# Side-chain replacements in an antibody Fv modelled against a DUF1934 protein

A binding site made mostly of β-strands, with lysines and arginines lying among aromatic and aliphatic side chains, poses a mixed chemical problem. A binder has to cover nonpolar surface while compensating the nearby charges that it deprives of water. The DUF1934 domain-containing protein from Bacillota presented such a site to an antibody Fv. All structures and binding effects described here were computed, and would require experiments to confirm them.

Target sequence: MTDVRDNIILYITGLHSTGADNDSVEMIHAGRYFSKNGRHYIKYQESLDDGVVTDNMIKISPGEVEIVRKGPVTTSMLFTIGEKNISYYDTPFGSLMMGIDTSDLCITESESEILVDISYAIEMNGSCATQSHVVIKVIDDEKD

Starting Fv: VH: QVQLVQSGAEVKKPGSSVKVSCKASGYTSTDDDFNWVRQAPGQGLEWMGRVILDPDVTDYAEKFKKRVTITADKSTSTAYMELSSLRSEDTAVYYCARSTEDSLSFRYWGQGTLVTVSS VL: EIVLTQSPDFQSVTPKEKVTITCSANSANVGVYWYQQKPDQSPKLWVHGASSAESGVPSRFSGSGSGTDFTLTINSLEAEDAATYYCHHSSFFSATFGGGTKVEIK

The predicted pose of the binder on its target:
């Protein structure tokens, strides 16, 4: 039995609501999956609109999801159900505070699929919360 | 501040294996990596692979994938690199290196371990 | 697989003159790091990315570039700058080094 799977397909669908606007974005990435000690790990690379490549890791545990992104700026988003998680990082123009208030977190697993459904609000510098909904689907694209 | 201390130099015969250790001290975390980089005499740097302590998973350079095994012991903050089926061209200094939390550059380097493969 | 090609392999340069080392990637939008290595020593992280030098690195060192082409520049070579310089790319999946550029005085 292997805890590692190459060439998985990662679907990330985001819904953003800022007042009257609703946006839906689906991103598709190839990645590598591994699991250990009841946690799931997905590594993938993402090309941004300006051509910059970021390295991303998604860590999935019962009741917790963390997304680490390394690129021009390194960030970490931590989603813990019923909690507000705050992180800081410095910019040339001052410290930036990012608050993530996770209102719902659902993780569904099967032999070939992991589905993560997160509802949260994001704040920048303690104000201007944006309600977001993210669905992360990880599938093993091997034949069956 | 992180320090990386490697095991001592080794002399090996062709066909055998070598296992080099790298112990980290100072600030460490479970997200820390250990990279193995070798340098043959008069040659450049060559990345061999990496282990990430949490989740303790490895990535190998294709050239070494079939002969190298990289492992780690979280309790001692020590990584190991084992290279099998040694040949004379495996004579090199073997370095361990570690990135930082905020970048993928290798800021911390061990002192290097000379492995000599000769009959 | 990312491949980094450094040029030149070797430079012998009169003190106080400018040194230019190039690193070209086979894929666009690859970030690089620069290392200095003196004989019988471990490499040292020297220039981070295309711009920032590490703490303790003389101001005569600078990095530039984007996309596929990157440059390490020593504005006015000093004797202690004689070393081999490597460019490096790293991702969560792999890492690679350029072939190195040896810089000597004279």
């Amino acid at each position: 039995m292997t805890d590692v799977r190459d060439n998985i397909i990662l679907y990330i669908t985001g819904l953003h609501s800022t007042g009257a606007d609703n946006d839906s974005v689906e991103m598709i990435h190839a990645g590598r999956y591994f699991s250990k000690n009841g946690r799931h790990y997905i590594k993938y690379q993402e090309s941004l609109d300006d051509g910059v490549v970021t390295d991303n890791m998604i860590k999935i545990s019962p009741g917790e999801v963390e997304i680490v992104r390394k690129g021009p700026v390194t960030t970490s988003m931590l989603f813990t159900i019923g909690e507000k998680n705050i992180s800081y990082y410095d910019t040339p123009f001052g410290s930036l505070m990012m608050g993530i208030d996770t209102s719902d977190l659902c993780i569904t697993e099967s032999e070939s699929e992991i589905l993560v459904d997160i509802s949260y609000a994001i704040e920048m510098n303690g104000s201007c919360a944006t309600q977001s909904h993210v669905v992360i689907k990880v599938i093993d694209d091997e034949k069956d | 501040q992180v320090q990386l201390v490697q095991s001592g130099a080794e002399v090996k015969k062709p066909g055998s294996s070598v296992k080099v250790s790298c112990k980290a001290s100072g600030y460490t975390s479970t997200d820390d990596d250990f990279n193995w980089v070798r340098q043959a005499p008069g040659q450049g740097l060559e990345w061999m692979g990496r282990v990430i302590l949490d989740p303790d998973v490895t990535d190998y350079a294709e050239k070494f994938k079939k002969r190298v095994t990289i492992t780690a012991d979280k309790s001692t903050s020590t990584a190991y690199m084992e290279l099998s089926s040694l040949r004379s061209e495996d004579t090199a200094v073997y370095y361990c290196a570690r990135s930082t939390e905020d970048s993928l550059s290798f800021r911390y380097w061990g002192q290097g371990t000379l492995v000599t493969v000769s009959s | 697989e990312i491949v980094l090609t450094q040029s030149p392999d070797f430079q012998s340069v009169t003190p106080k003159e400018k040194v230019t080392i190039t690193c070209s990637a086979n894929s666009a939008n690859v970030g690089v790091y620069w290392y200095q290595q003196k004989p019988d020593q471990s490499p040292k992280l020297w220039v981070h990315g295309a711009s920032s030098a590490e703490s303790g690195v003389p101001s005569r060192f600078s990095g530039s570039g984007s996309g596929t082409d990157f440059t390490l520049t020593i504005n006015s070579l000093e004797a202690e700058d004689a070393a081999t310089y490597y460019c490096h790319h790293s991702s969560f999946f792999s890492a690679t080094f350029g072939g190195g550029t040896k810089v000597e005085i004279k």

Numbering runs sequentially along each chain and follows no antibody scheme. Binder residues are marked heavy or light, and unmarked residues belong to the target. Each variant was made from, and compared with, the best design so far, called the reference.

(1) The first variant combined D to R at heavy position 31 with S to H at light position 91. The aspartate had formed a salt bridge with K59, while the serine had only grazed Q45 and D55. Introducing the pair gave a large decline in predicted binding. No reliable complex could be modelled. Placing a positive charge opposite a lysine was a plausible cause, although the bulkier histidine may also have contributed.

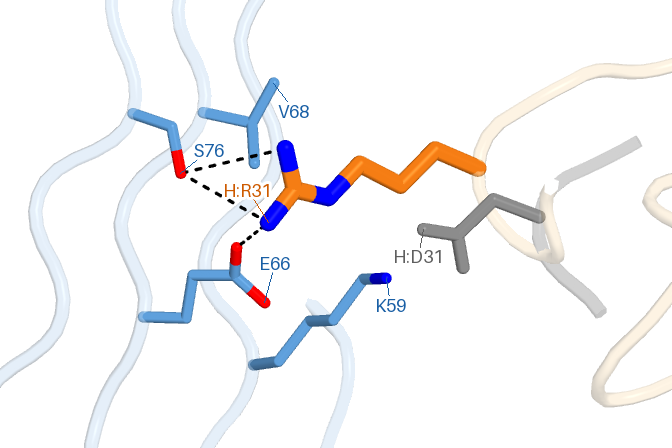
D to R at heavy position 31, with the old side chain in gray, the new one in orange and target K59, E66, V68 and S76 in blue. Throughout, dashed lines are the polar contacts of just the one model drawn; the text counts only contacts that most of the models share.

(2) F to L replacements were made at light positions 92 and 93. Light F92 had rested against K43, D55, N56 and K70, with backbone hydrogen bonds to K43 and D55, and light F93 had covered K43, Y44 and Q45. With both leucines swapped in, the Fv ended up a far weaker predicted binder. Its placement became uncertain. Since leucine is also hydrophobic, the size or flatness of at least one ring probably mattered.

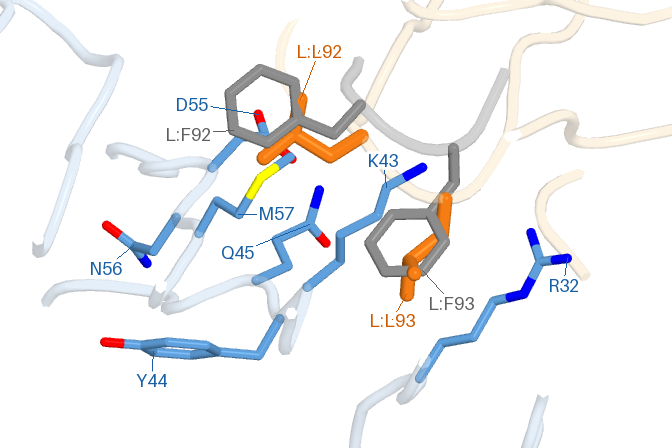
F to L at light positions 92 and 93, beside target K43, Y44, Q45 and D55.

(3) N to S at light position 29 accompanied F to H at light position 92. The asparagine had touched G51 and hydrogen-bonded to its backbone, and the phenylalanine had occupied the patch around K43 and D55. With these replacements present, the modelled hold on the target loosened greatly. No dependable pose emerged. Histidine keeps a ring but is smaller and more polar, and serine may have been too short to reach G51.

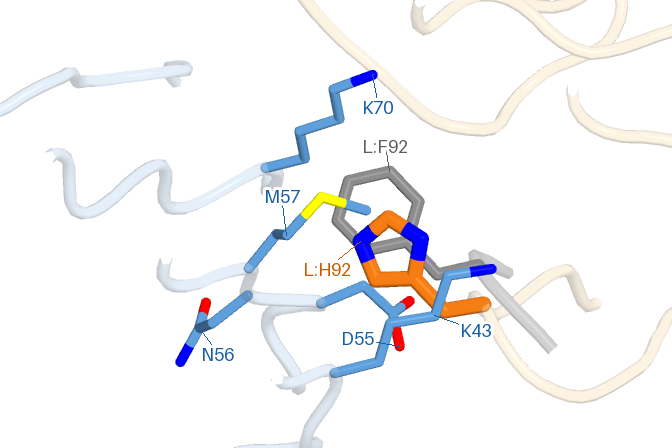
F to H at light position 92, among target K43, D55, N56 and K70.

(4) D to Y at heavy position 59 was paired with D to S at heavy position 102. Heavy D59 had formed salt bridges with R32 and K43, and heavy D102 a backbone hydrogen bond with T74. Set against the reference, this variant was far inferior in computed binding. It lacked a credible bound arrangement. Losing the counter-charge to R32 and K43 seemed the likelier cause, but neither replacement was tested alone.

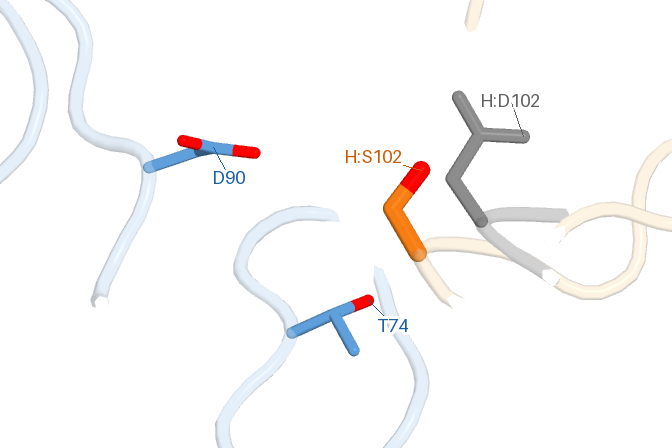
D to S at heavy position 102, near target T74 and D90.

(5) The next variant carried D to G at heavy position 56 and E to I at heavy position 101. The aspartate had formed a salt bridge with K36, whereas the glutamate had scarcely reached K70 and T74. Introducing both improved predicted binding, and the variant became the reference. The pose shifted: heavy I101 and heavy I52 settled against F34, and heavy P55 and heavy V57 against V4. The glycine made no lasting contact, and heavy P55 left Y41, heavy D102 lost its bond to T74, and heavy L104 left D55. Better burial of nonpolar surface may have outweighed these losses.

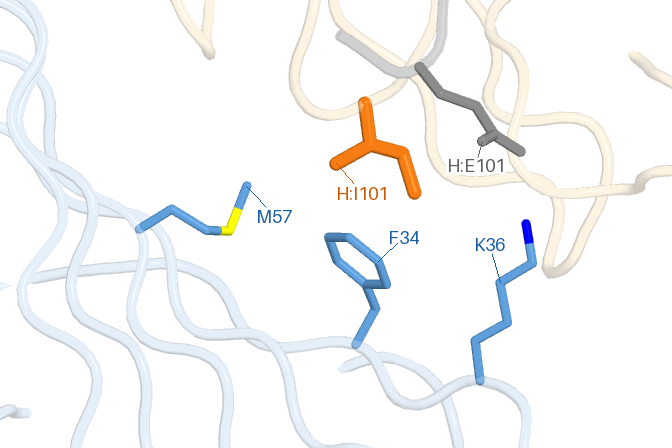
E to I at heavy position 101, near target F34, K36 and M57, with the old binder laid onto the new pose.

(6) I to W at heavy position 52 was combined with A to Y at light position 28. The isoleucine had lain against F34, and the alanine had brushed V52. Once the two aromatic residues were swapped in, the Fv was predicted to be a much weaker binder. The tyrosine reached P72, but the tryptophan only skimmed F34, K36 and K43. The indole may have been too bulky to reproduce the close fit of isoleucine.

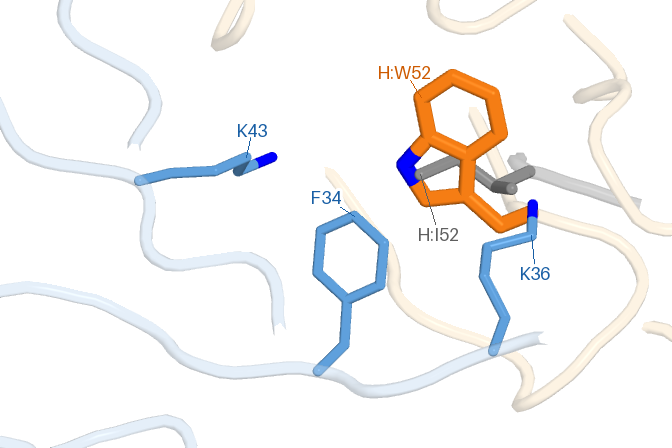
I to W at heavy position 52, beside target F34, K36 and K43.

(7) V to I at heavy position 57 came with D to I at heavy position 102. In the reference, the valine had contacted V4 and F34, and the aspartate had formed a salt bridge with K59. With both isoleucines present, the predicted hold loosened. In a shifted pose, heavy I57 met F34 and Y41, while heavy I102 met V68 and made a backbone hydrogen bond to K70. Heavy D31 took over K59 and heavy P55 moved from V4 to K36, but heavy I52 lost F34 and light N29 lost G71. So broad a rearrangement left the cause unclear.

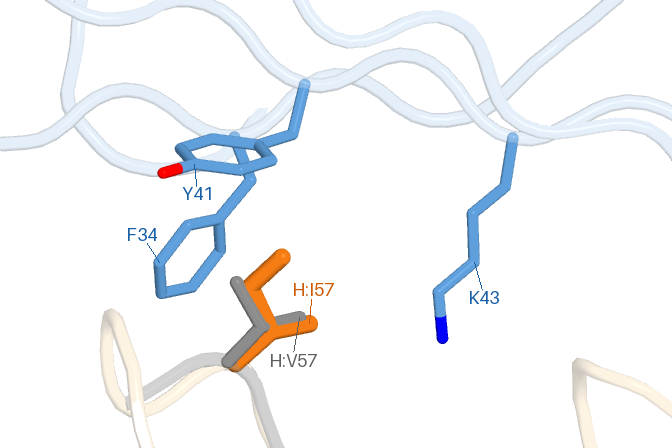
V to I at heavy position 57, near target F34, Y41 and K43, with the old binder laid onto the new pose.

(8) D to L at heavy position 54 was joined by S to G at light position 27. The aspartate had made a backbone hydrogen bond with K36, and the serine had lain at the margin of V52 and V53. Compared with the reference, computed binding was markedly inferior. The Fv could not be placed with confidence. Removing an acid beside K36 may have been costly, as may the added flexibility of glycine.

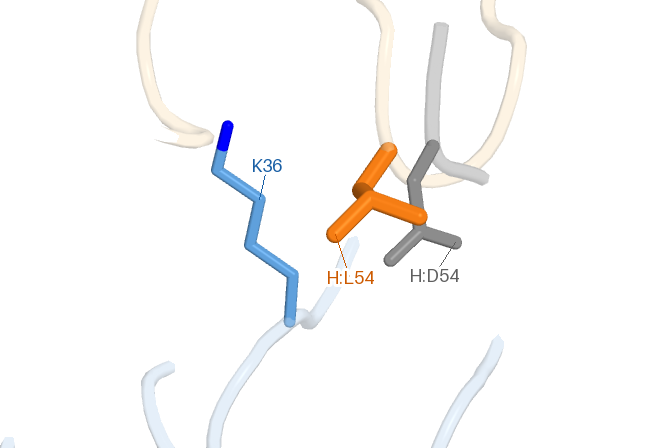
D to L at heavy position 54, beside target K36.

(9) This variant contained D to Q at heavy position 31 and N to V at light position 29. In the reference, the aspartate had paired with K36 and the asparagine had leaned on the loop residues G71 and P72. Introducing the two replacements brought a steep decline in predicted binding. No trustworthy pose remained. As in variant 1, the result was consistent with a need for negative charge at heavy position 31, though losing the light-chain amide could also explain it.

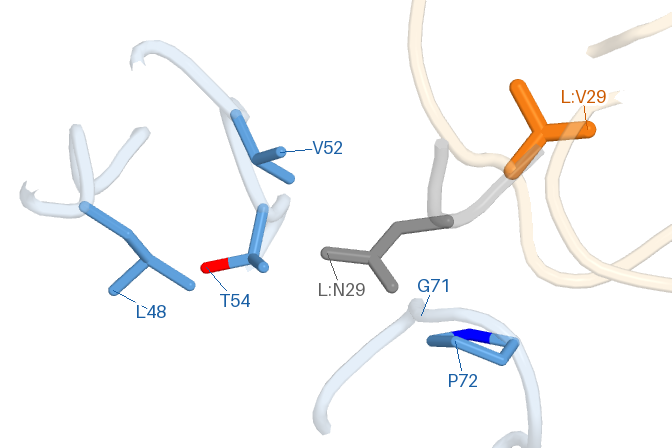
N to V at light position 29, near target V52, T54, G71 and P72, with the variant laid onto the earlier design's pose.

(10) A to L at light position 28 was tried with F to L at light position 92. The alanine had lightly touched V52, while the phenylalanine had spanned K43, D55, N56, M57 and K70. Swapping in the leucines left a far weaker predicted binder. Its binding mode was unresolved. The replacement shared with variant 2 pointed towards the missing ring, without excluding crowding at light position 28.

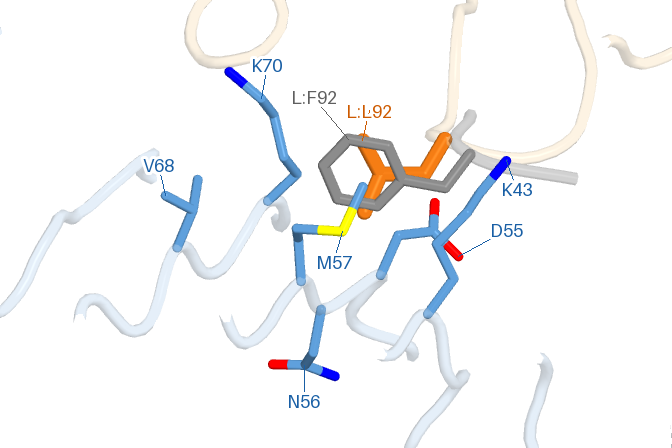
F to L at light position 92, among target K43, D55, M57 and K70.

(11) D to E at heavy position 31 was combined with P to F at heavy position 55. The aspartate had bridged to K36, and the proline had contacted V4 and F34. With both replacements present, the modelled hold tightened, and this variant became the reference. Heavy E31 formed a salt bridge with K59 and both touched and hydrogen-bonded to Y41. Heavy F55 spread across F34, S35, K36 and Y41, and heavy D54 gained a salt bridge with K36, although light N29 lost G71. The longer acid and the broad ring plausibly suited this mixture of lysines and aromatics, but their shares could not be separated.

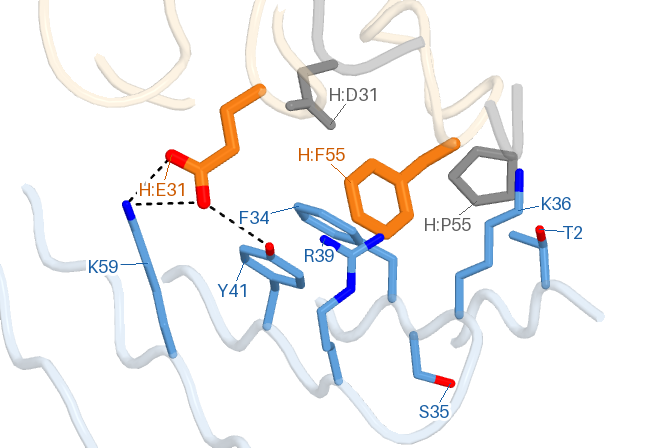
P to F at heavy position 55 and D to E at heavy position 31, with target F34, K36, Y41 and K59.

(12) F to N at light position 92 was made alone. The phenylalanine had contacted K43, D55, N56, M57, V68 and K70, with a backbone hydrogen bond to K43. Introducing asparagine produced a large fall in predicted binding. No convincing complex was obtained. This isolated the importance of the position: a small polar amide presumably could not cover M57, V68 and the aliphatic stems of the lysines.

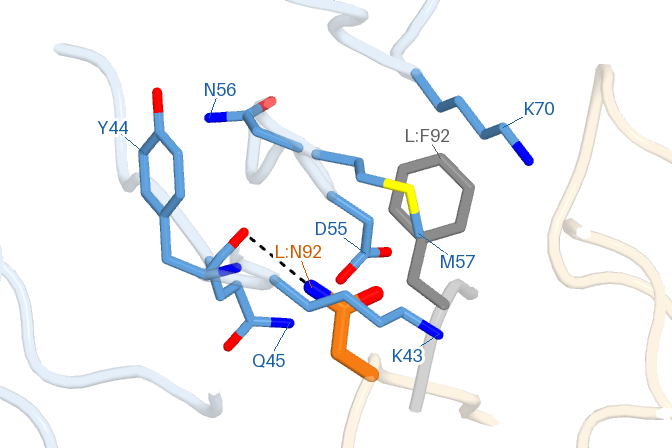
F to N at light position 92, among target K43, D55, N56, M57 and K70.

(13) S to H at light position 27 altered a residue that had made only glancing contact with G51. With histidine swapped in, the Fv was predicted to bind much like the reference, which was retained. The new side chain merely brushed G51 and V53, suggesting that this position lay too near the rim to contribute much.

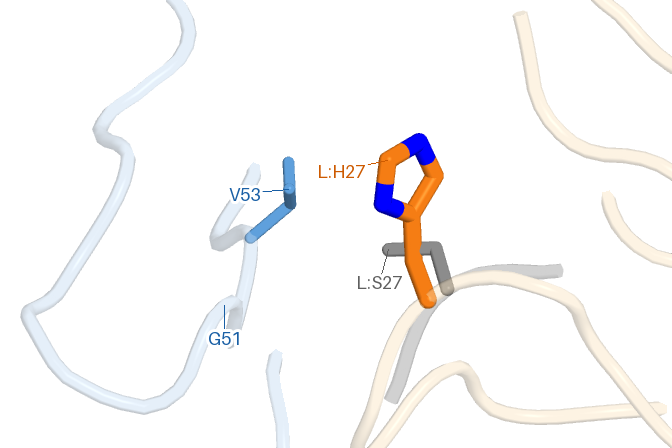
S to H at light position 27, near target G51 and V53.

(14) G to E at light position 31 added a side chain where there had been no persistent target contact. With the glutamate present, the predicted hold tightened, and the variant became the reference. Light E31 formed a salt bridge with K70 and a hydrogen bond with T74, while light A28 closed onto V52 and light N29 regained G71. The gain belonged to this one replacement, probably because it gave K70 a counter-charge without sacrificing an existing side chain.

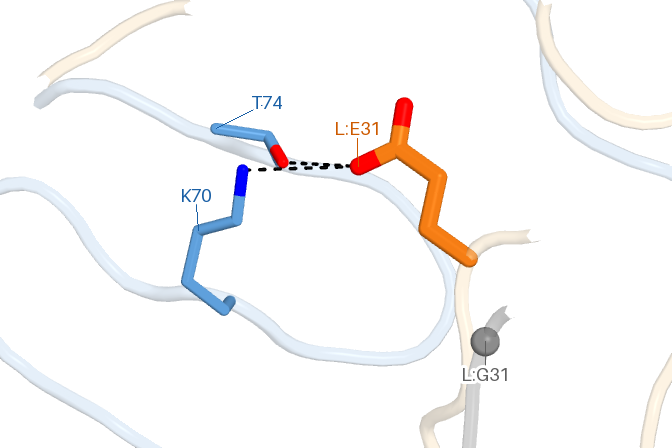
G to E at light position 31, beside target K70 and T74.

(15) D to E at heavy position 54 accompanied F to W at light position 92. The aspartate had paired with K36, and the phenylalanine had filled the patch that included K43, M57, V68 and K70. Against the reference, the variant's computed binding was inferior. Heavy E54 kept the salt bridge and also lay along K36. Light W92 preserved the backbone hydrogen bonds and most packing, except against K43. Elsewhere, heavy E31 lost K59 and light A28 lost V52, so one of the larger side chains may have disturbed the seating of the Fv.

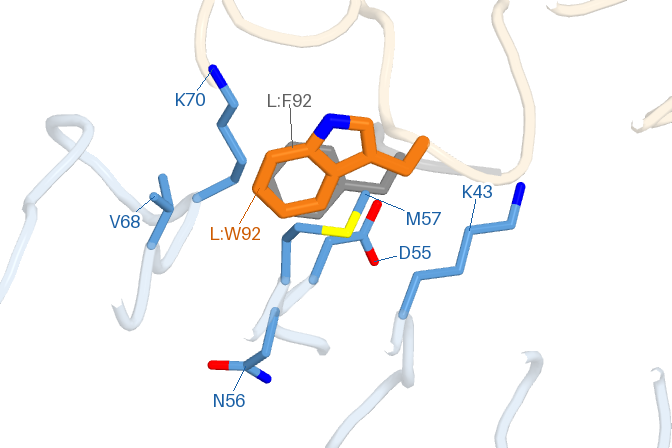
F to W at light position 92, among target K43, D55, M57, V68 and K70.

(16) T to D at heavy position 30 was paired with D to E at heavy position 54. The threonine had no stable target contact, and the aspartate had bridged to K36. Introducing both caused no appreciable shift in predicted binding, and neither was carried forward. Heavy D30 found no partner, heavy E54 again paired with and lay along K36, and light F92 lost its packing against K43. Either acid therefore seemed acceptable at heavy position 54, which cast suspicion on the tryptophan in variant 15.

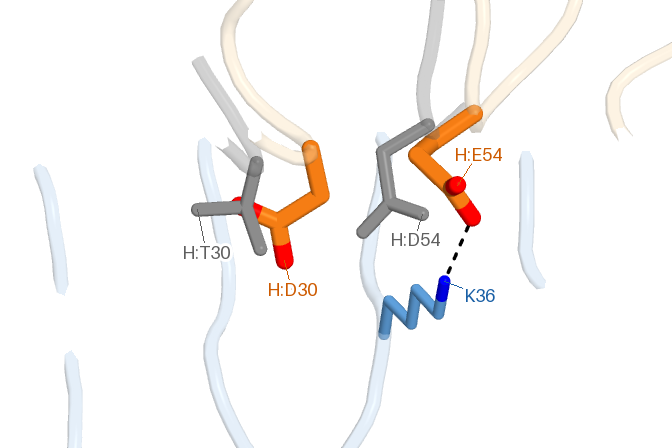
D to E at heavy position 54 and T to D at heavy position 30, with target K36.

(17) V to I at light position 30 was combined with F to W at light position 92. The valine had not consistently touched the target, whereas the phenylalanine had held its patch around K43 and K70. After both were swapped in, the Fv ended up a weaker predicted binder. Light I30 made no lasting contact, and light W92 again kept all but the K43 packing. Light A28 lost V52, and light N29 lost a hydrogen bond to T54. Because variant 16 had shed the K43 packing without penalty, displacement of the neighbouring light-chain loop by the larger ring seemed the better explanation.

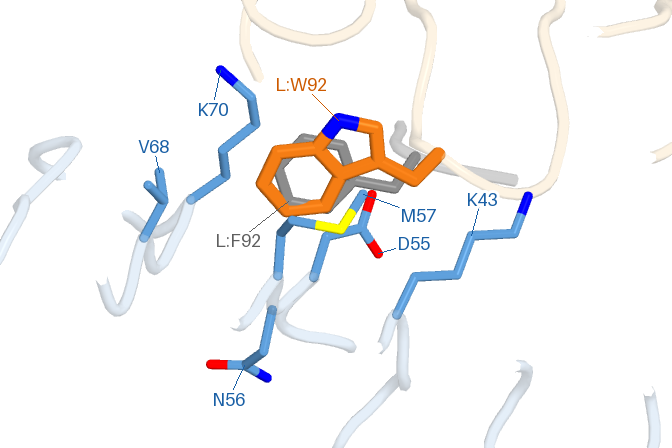
F to W at light position 92, beside target K43, N56, M57, V68 and K70.

The best design overall was variant 14. It carried D to E at position 31, P to F at 55, D to G at 56 and E to I at 101 in the heavy chain, together with G to E at light position 31. Its predicted binding was far better than that of the starting Fv, and its interface was modelled with moderate confidence.

Final Fv: VH: QVQLVQSGAEVKKPGSSVKVSCKASGYTSTEDDFNWVRQAPGQGLEWMGRVILDFGVTDYAEKFKKRVTITADKSTSTAYMELSSLRSEDTAVYYCARSTIDSLSFRYWGQGTLVTVSS VL: EIVLTQSPDFQSVTPKEKVTITCSANSANVEVYWYQQKPDQSPKLWVHGASSAESGVPSRFSGSGSGTDFTLTINSLEAEDAATYYCHHSSFFSATFGGGTKVEIK

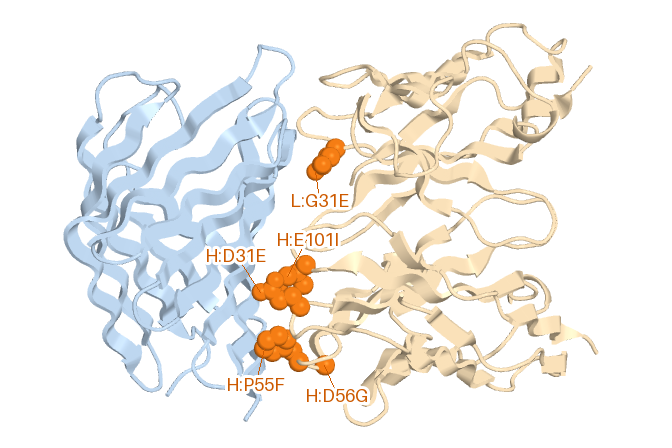
The whole final complex, with the target in pale blue, the binder in pale orange and the side chains that differ from the start as orange spheres.

The predictions favored a binder with well-fitted nonpolar side chains, flanked by acids that met the target's basic residues. The clearest requirement was phenylalanine at light position 92, against K43, D55, N56, M57, V68 and K70, with light F93 alongside. In the final model, heavy I52, heavy F55 and heavy V57 gathered around F34, and heavy I101 lay against Y41 and M57. Among the acids, heavy E31 paired with R39 and K59, heavy D54 with K36, heavy D59 with R32 and K43, heavy D102 with K59, and light E31 with K70.

The predictions disfavored smaller or more polar residues at light position 92 and, less severely, tryptophan there. Variants also fared worse when they placed tryptophan at heavy position 52, replaced light N29, or removed the acid at heavy position 31, 54, 59 or 102, although that evidence came from paired replacements. Negative charge appeared useful only where well placed, since the acids at heavy positions 56 and 101 could be given up together, and one added at heavy position 30 found no partner.